# Fitting a Minibinder Around a Tryptophan on an NFACT Domain

A tryptophan sits in a helix of this target, an NFACT RNA-binding domain-containing protein from Triparma. Nearby are a second helix rich in charged residues, a largely nonpolar loop, and an acidic tail ending in two phenylalanines. A 71-residue minibinder meets this surface mainly with its first helix and first strand.

Target sequence, possibly one domain of the protein: MVFTFTSSTGRNLLMGENQRENEVLLHHSLPTDVWFHVSSLPSAHIYVRSCADLSLGPDSNWGIDDDTVAECCKIVKGNSIKGCKMKAVKVVASRWSNLVSPQGSEDGVVAFADEGECRYWDGVEKDNGLCRRVEKSWEREDVGKWEGERRAYLEEERRRVKKERKEGERKKKQEEEEERKRKEEMSYDRVFEKIDLNDGGEGAEDLFGDDGGDWGEGEDGEEGEEGEGGGGRYADECDFF

Starting binder: NELSLEQVIMARRMISYKIRQYYKENGLGDFKLKAREVGDDVFEIIVSSESPEGLEEAEKIIEEESKKYAQ

Computed backbone of the complex, before any changes:
């Protein structure tokens, strides 16, 4: 059982108040959900739903409105045994997909896969009025209510990955056919001259369909003029969310 | 190692964490992880990077962590 509520601007929130509930939320959160926690202290975990635009990162608060951000910060402070007694705390947020529990760490300890994908707020002070208002509207629910959303997310992602794989296969097949035709034309045009060709670096190649942070050189690793810019590689992979 | 999509989602976080730690310790640049579908709901996690010396260890990390989540 976990707590569910809606922020002042209508965002759906999930919260666990103890280690067991936080573990339950870990299995029912979406990879795109954004997690809030008091930095370096035990506290409730809050997950903000409806953050599905993966192009949005910490600099834009993942598209979360300022009112919801402030509420999440104040709520996790108010739901921290030690943090609720401090004048101010630091709050951290990151996507669920960036959270890890390193082997050998204590239960409830969270590390980040990429610390650059975190956002921090210093000087978060108590707001007893907000915390009490939220407690009056809080519903304690079985997470089975949210299981359908998680299942639908996974199904949509599987469909997206399958679509990208089929598109990559079509592009690769088209490029192979164009190269075959080009090689045939070269053979027909060579009556008394010999051209040594072959290279292309084809073969069983992995496809790289995302360029964010890609370390391929900015330029031609190949001067293939397969003219269509797609030098024989198409994504049959998906971005990790 | 072959994973379902759900297993990829769970494994990728630890894989990214370990590869990033290795890359930072060795002054390497960035990397990118992707999931390649190799069958119906069967995936492999793959890595790309310009640093060939980082890829060997990155691929080892992927293999080791993927085994933990397979099954």
């Amino acid at each position: 059982m976990v707590f569910t509520f809606t922020s002042s601007t209508g965002r759906n929130l999930l919260m666990g108040e103890n280690q067991r509930e936080n573990e339950v939320l870990l299995h029912h959160s979406l990879p795109t959900d954004v997690w809030f926690h008091v930095s370096s202290l035990p506290s409730a975990h809050i997950y903000v739903r409806s953050c599905a635009d993966l192009s949005l990162g910490p600099d834009s608060n993942w598209g979360i409105d300022d009112d919801t951000v402030a509420e999440c910060c104040k709520i996790v402070k108010g739901n921290s045994i030690k943090g609720c007694k401090m004048k101010a705390v630091k709050v951290v947020a990151s996507r669920w997909s960036n959270l890890v529990s390193p082997q050998g760490s204590e239960d409830g300890v969270v590390a980040f896969a990429d610390e650059g994908e975190c956002r921090y707020w210093d000087g978060v002070e108590k707001d007893n009025g907000l915390c009490r208002r939220v407690e009056k509207s809080w519903e304690r629910e079985d997470v089975g209510k949210w299981e359908g959303e998680r299942r639908a997310y996974l199904e949509e992602e599987r469909r997206r990955v399958k679509k990208e794989r089929k598109e990559g296969e079509r592009k690769k097949k088209q490029e192979e056919e164009e190269e075959r035709k080009r090689k045939e034309e070269m053979s027909y045009d060579r009556v008394f001259e010999k051209i040594d060709l072959n290279d292309g670096g084809e073969g069983a190649e992995d496809l790289f369909g995302d360029d964010g942070g890609d370390w391929g050189e900015g330029e031609d690793g190949e001067e293939g003029e397969e003219g269509e810019g797609g030098g024989g590689r198409y994504a049959d992979e998906c971005d990790f969310f | 190692n072959e994973l379902s999509l759900e297993q990829v989602i769970m494994a990728r976080r630890m894989i990214s964490y370990k590869i990033r730690q290795y890359y930072k310790e060795n002054g390497l640049g960035d990397f990118k992880l992707k999931a390649r579908e190799v069958g119906d709901d069967v995936f492999e996690i793959i890595v790309s990077s310009e640093s060939p010396e980082g890829l060997e260890e990155a691929e080892k990390i992927i293999e080791e962590e993927s085994k933990k989540y397979a099954q």

All structures and outcomes here come from computer prediction, and none is measured. A script chooses the swaps, always in the binder, and each variant is compared with the best so far, called the working design.

## 1. E6D/K34E/K68R

Problem: The binder's Glu6, in helix 1, forms a salt bridge with target Arg150 and rests on Leu154. In strand 1, Lys34 lies against target Glu237, while Lys68 in helix 2 grazes target Gln103. What does E6D/K34E/K68R do?

Solution: Predicted binding is improved, and this becomes the working design. The binder shifts: Asp6 keeps both contacts, Glu34 meets target Cys238, and Arg68 has no lasting partner. Binder Asp40 gains a salt bridge to target Lys162, while some contacts with the tail disappear. No single swap can be credited.

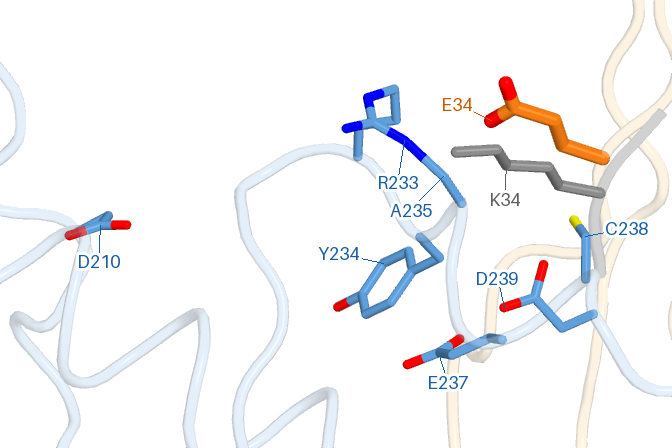
K34E near target Glu237, Cys238 and Asp239, with the old side chain gray, the new one orange and target residues blue. In every panel, a dashed line is a polar contact in that particular model; a bond that most other predictions lack is treated as absent in the text.

## 2. R13I/E34D/E37L/D40S

Problem: Arg13, in binder helix 1, lies against target Trp96 and Ser97 and hydrogen bonds to the backbone of Trp96 and Leu99. Binder Glu34 touches target Cys238, while Glu37 and Asp40 pair with target Arg165 and Lys162, respectively. How does R13I/E34D/E37L/D40S fare?

Solution: It scores far below the working design, with no reliable binding pose. Isoleucine cannot make arginine's side-chain hydrogen bonds, and the salt-bridging acids go too, so several losses may contribute.

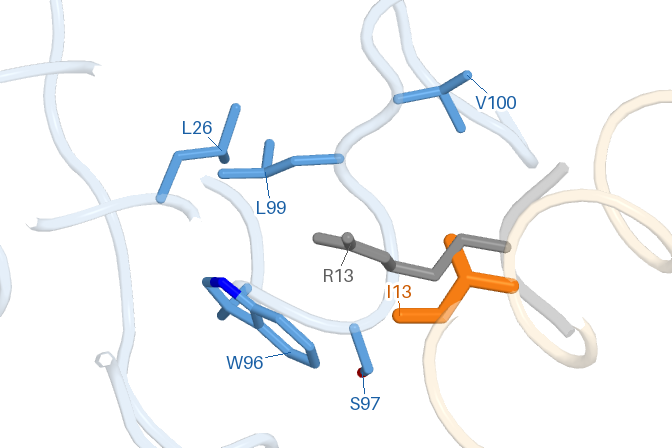
R13I overlaid on the working design's pose, beside target Trp96, Ser97 and Leu99.

## 3. R12H/S16G/A35E/D41N

Problem: The binder's Arg12 rests on target Phe241, and its loop residue Asp41 pairs with target Arg158. Binder Ser16 skims target Ala113, and Ala35 skims the tail. What follows from R12H/S16G/A35E/D41N?

Solution: The variant is expected to be a much weaker binder, and its placement is uncertain. Glycine may loosen the helix, Glu35 brings negative charge toward an acidic tail, and Asn41 cannot form a salt bridge.

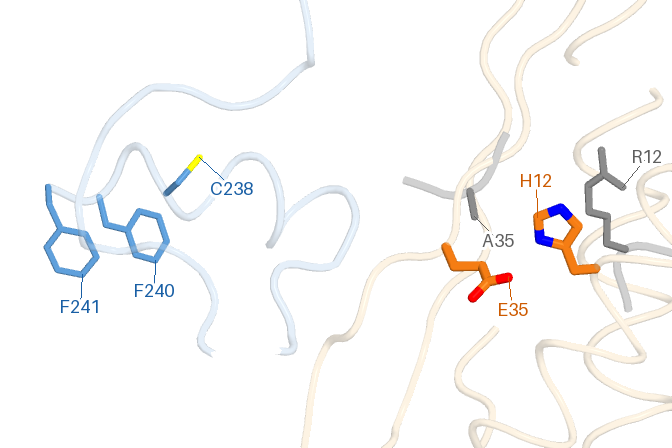
A35E and R12H with target Cys238, Phe240 and Phe241.

## 4. M10N

Problem: Met10, in binder helix 1, leans on the target's Trp96. What happens when M10N puts a shorter, polar side chain there?

Solution: The swap is predicted to be beneficial and is carried forward. Asn10 only brushes target His27, Trp96 and Arg150, but the binder shifts and its Arg13 settles against target Leu99. Less bulk may let the helix seat better.

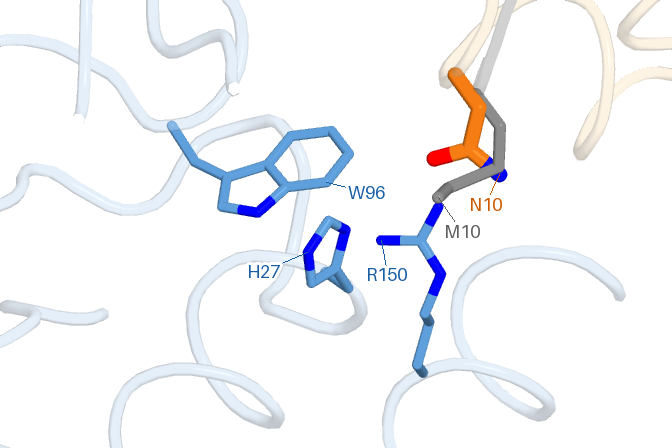
M10N among target His27, Trp96 and Arg150.

## 5. I9Y/E37M/I62V/S66T

Problem: Binder Ile9 contacts target Pro31 and Trp96, while Glu37 touches target Val161 and pairs with Arg165. In binder helix 2, Ile62 and Ser66 have no regular target partners. Where does I9Y/E37M/I62V/S66T land?

Solution: It is predicted to stabilize the complex and becomes the working design. Tyr9 keeps the old contacts and also reaches target Tyr153, Leu154, Phe240 and Phe241. Met37 lies along target Val161, Lys162 and Arg165, while Val62 and Thr66 stay off the interface. Binder Asn10 and Phe43 now rest on target Trp96 and Phe240, respectively. A ring filling a hydrophobic hollow is an attractive explanation, though Tyr9 is never tested alone.

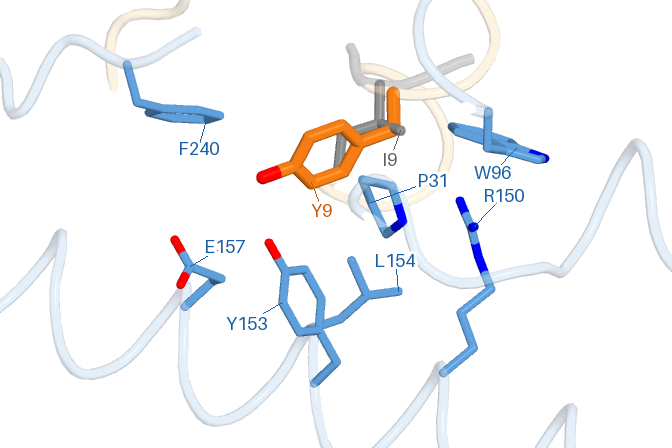
I9Y amid target Pro31, Trp96, Tyr153, Leu154 and Phe240.

## 6. L5E/R36K/M37A

Problem: Leu5, early in binder helix 1, nestles against target Leu154, Glu157, Arg158 and Phe240. Binder Arg36 pairs with target Glu237, and Met37 covers target Val161, Lys162 and Arg165. What is the effect of L5E/R36K/M37A?

Solution: Predicted binding is sharply reduced, and no dependable pose emerges. Lys36 preserves the charge, but Glu5 puts an acid beside target Glu157 and Ala37 gives up nonpolar surface. Either could be costly.

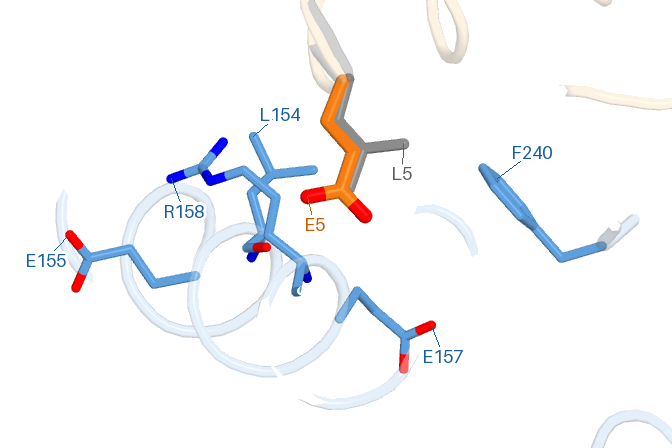
L5E overlaid on the working design's pose, near target Leu154, Glu157, Arg158 and Phe240.

## 7. V8I/N10W/R36D

Problem: The binder's Val8 touches target Phe241, Asn10 touches target Trp96, and Arg36 pairs with target Glu237. How does the complex respond to V8I/N10W/R36D?

Solution: The combination is predicted to be strongly deleterious, leaving the pose unresolved. Trp10 may crowd a spot where shrinking methionine helped, and Asp36 could turn attraction to Glu237 into repulsion.

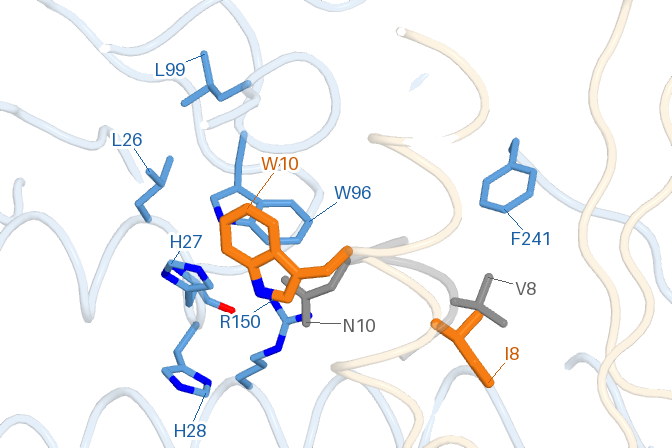
N10W and V8I overlaid on the working design's pose, with target His27, Trp96, Arg150 and Phe241.

## 8. L5Q

Problem: Binder Leu5 contacts both the target's charged helix and Phe240 in its tail. What does L5Q, a polar but uncharged swap, do?

Solution: This variant scores far below the working design. Gln5 hydrogen bonds to target Arg158 and the backbone of Leu154, but no longer lies against Glu157 or Phe240. Binder Tyr9 also loses target Tyr153, and Asn10 loses Trp96. The new hydrogen bonds apparently cannot replace leucine's nonpolar fit, a reading that also suits the Glu5 variant.

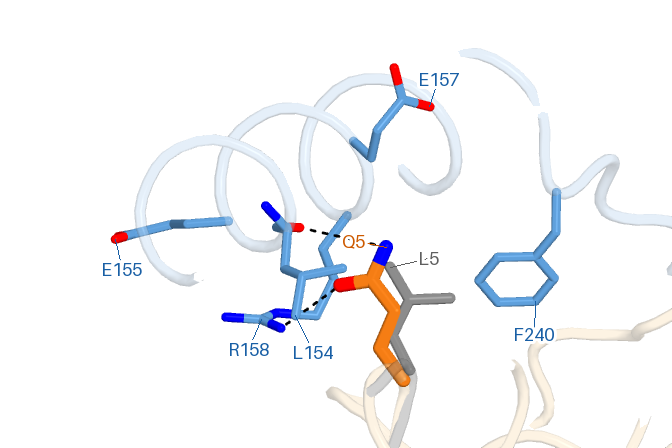
L5Q beside target Leu154, Glu157, Arg158 and Phe240.

## 9. R20H

Problem: Farther along binder helix 1, Arg20 forms a salt bridge with target Asp114 and a hydrogen bond to the backbone of Ala113. What comes of R20H?

Solution: Predicted binding is essentially unchanged, so the working design keeps Arg20. His20 retains the hydrogen bond and touches both target residues without the salt bridge. Binder Met14 gains contact with target Val100, while Asn10 and Arg13 shed some contacts. The charge pair seems dispensable.

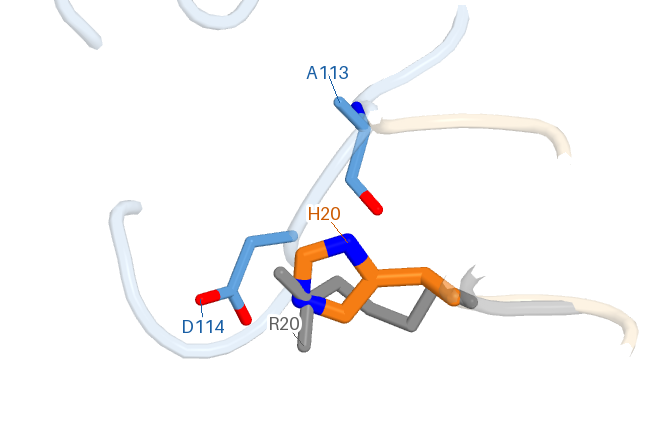
R20H next to target Ala113 and Asp114.

## 10. Y17L/A35V/V38S

Problem: Tyr17, in binder helix 1, spreads over target Val100, Pro102, Ala111 and Ala113. In strand 1, Ala35 now sits against target Phe240 and Phe241, and Val38 grazes target Arg165. What does Y17L/A35V/V38S bring?

Solution: A much weaker binder is expected, with no trustworthy pose. Leucine may cover the loop less well than a flat ring, and valine may crowd the phenylalanines.

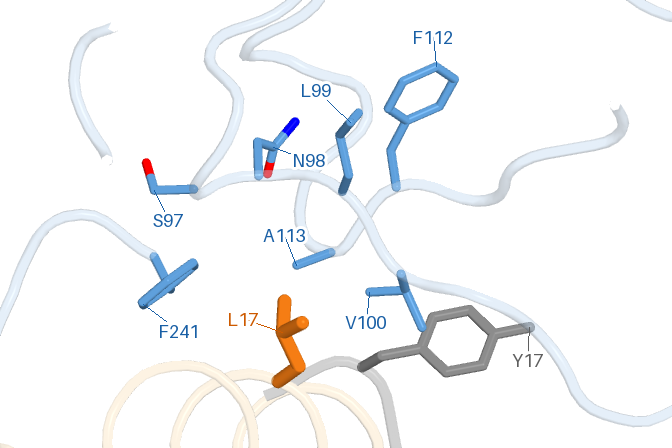
Y17L with target Leu99, Val100, Phe112 and Ala113.

## 11. N10S/E34Y/V38I

Problem: Binder Asn10 rests on target Trp96, Glu34 sits near the like-charged target Asp239, and Val38 just reaches target Arg165. How does N10S/E34Y/V38I compare?

Solution: It is predicted to destabilize the complex severely. The binder shifts, neither Ser10 nor Tyr34 holds a target contact, and Ile38 still only grazes Arg165. Some contacts appear elsewhere, but binder Arg13 loses its hydrogen bond to target Trp96, and Phe43 leaves target Phe240. These losses may outweigh any relief from charge repulsion.

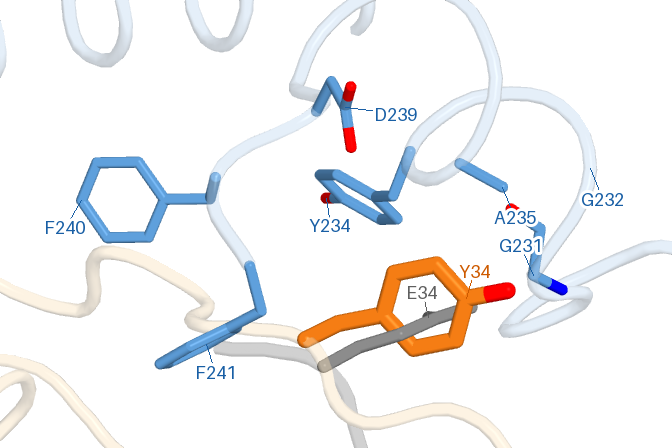
E34Y near target Tyr234, Asp239, Phe240 and Phe241.

## 12. V8F/L33I/R36L/D41Y

Problem: The binder's Val8 contacts target Phe241, and Leu33 brushes Phe240 and Phe241. Binder Arg36 and Asp41 pair with target Glu237 and Arg158, respectively. What happens with V8F/L33I/R36L/D41Y?

Solution: Predicted binding falls steeply, and the binder cannot be placed reliably. Both salt bridges become impossible, and Phe8 may be too large, but these effects cannot be separated.

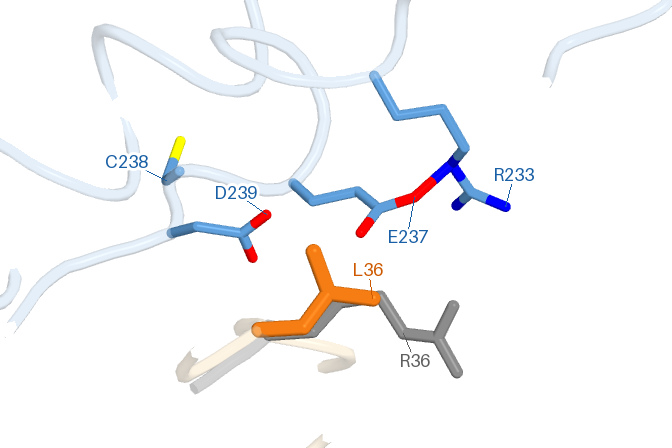
R36L overlaid on the working design's pose, near target Glu237, Cys238 and Asp239.

## 13. R13V/R36Y/F43Y

Problem: Binder Arg13 now hydrogen bonds to the target backbone at Leu26, Trp96 and Leu99. Arg36 pairs with target Glu237, and Phe43, in binder strand 2, touches target Phe240. How does R13V/R36Y/F43Y do?

Solution: It scores far below the working design and has no settled pose. Like isoleucine earlier, Val13 cannot reach those backbone groups, though the other swaps may share the blame.

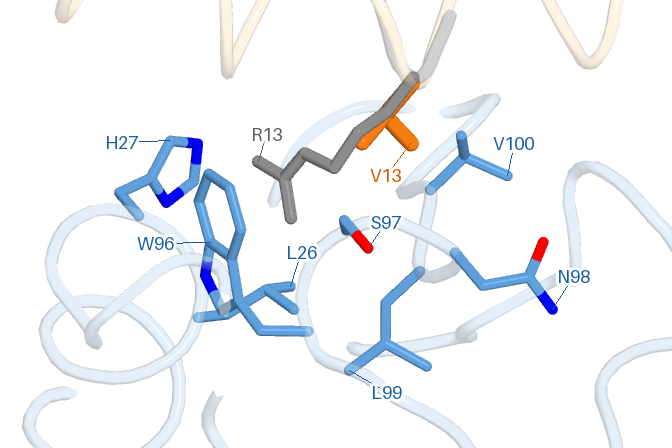
R13V overlaid on the working design's pose, with target Leu26, Trp96, Ser97 and Leu99.

## 14. S16F

Problem: Ser16, in binder helix 1, makes only glancing contact with target Ala113. What does the larger side chain of S16F do?

Solution: The swap is predicted to be deleterious, though less so than the other setbacks. Phe16 lies against target Ala113 and Asp114, but binder Arg20 loses its hydrogen bond to Ala113. The ring probably displaces its neighbor.

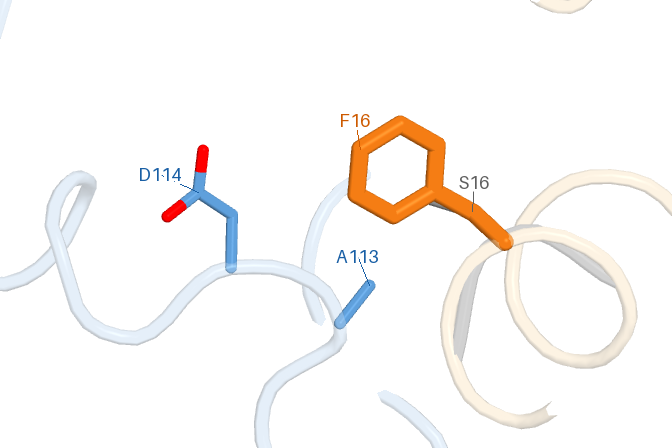
S16F beside target Ala113 and Asp114.

## 15. Y17N

Problem: Binder Tyr17 covers target Val100, Pro102, Ala111 and Ala113. What is the result of Y17N?

Solution: Predicted binding is greatly reduced, with no convincing pose. Small, polar asparagine probably cannot cover this nonpolar patch. The leucine variant also fared poorly, consistent with a preference for a broad ring.

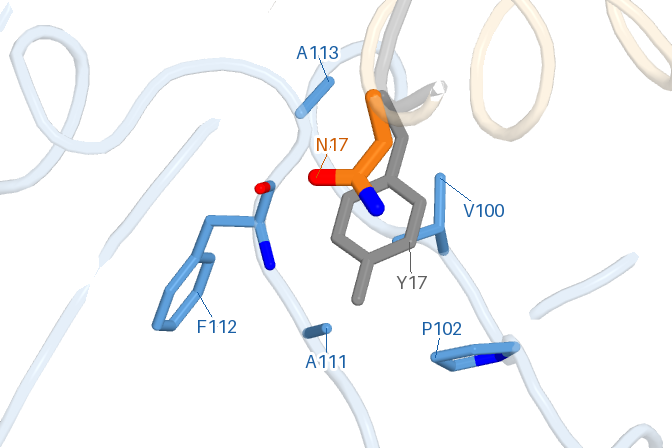
Y17N overlaid on the working design's pose, near target Val100, Pro102, Ala111 and Ala113.

## What this target wants

The best design is variant 5, carrying E6D/I9Y/M10N/K34E/E37M/I62V/S66T/K68R. It scores far above the start, and its interface is modelled with confidence.

Final binder: NELSLDQVYNARRMISYKIRQYYKENGLGDFKLEARMVGDDVFEIIVSSESPEGLEEAEKIVEEETKRYAQ

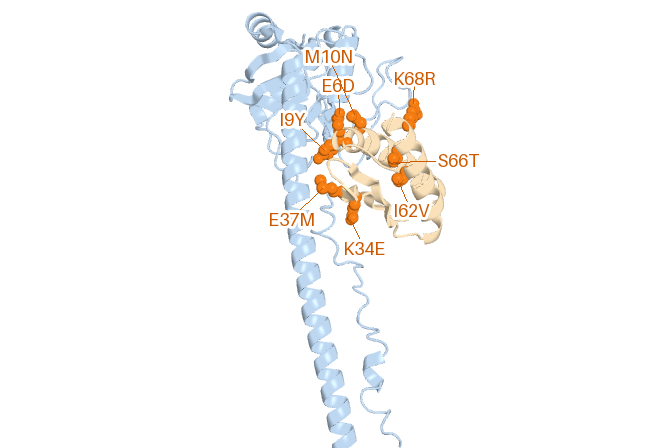
The whole final complex, with the target pale blue, the binder pale orange and side chains that differ from the start as orange spheres.

The predictions favor an interface carried by binder helix 1. Single swaps support nonpolar Leu5 between target Leu154 and Phe240, a modest side chain like Asn10 beside target Trp96, and aromatic Tyr17 on the target's loop. Binder position 20 accepts arginine or histidine, both of which hydrogen bond to target Ala113.

Combined swaps give less certain support for Tyr9 in the hydrophobic hollow, Arg13 reaching the backbone around target Trp96, and Met37 along the target's charged helix. They also suggest keeping binder Ala35 small and retaining the salt bridges from binder Arg36 and Asp41 to target Glu237 and Arg158.

The predictions disfavor polar side chains at binder position 5, loss of the ring at 17, and bulk at 16 or, more tentatively, at 10. Here, a new contact can cost more than it brings if neighboring residues lose theirs.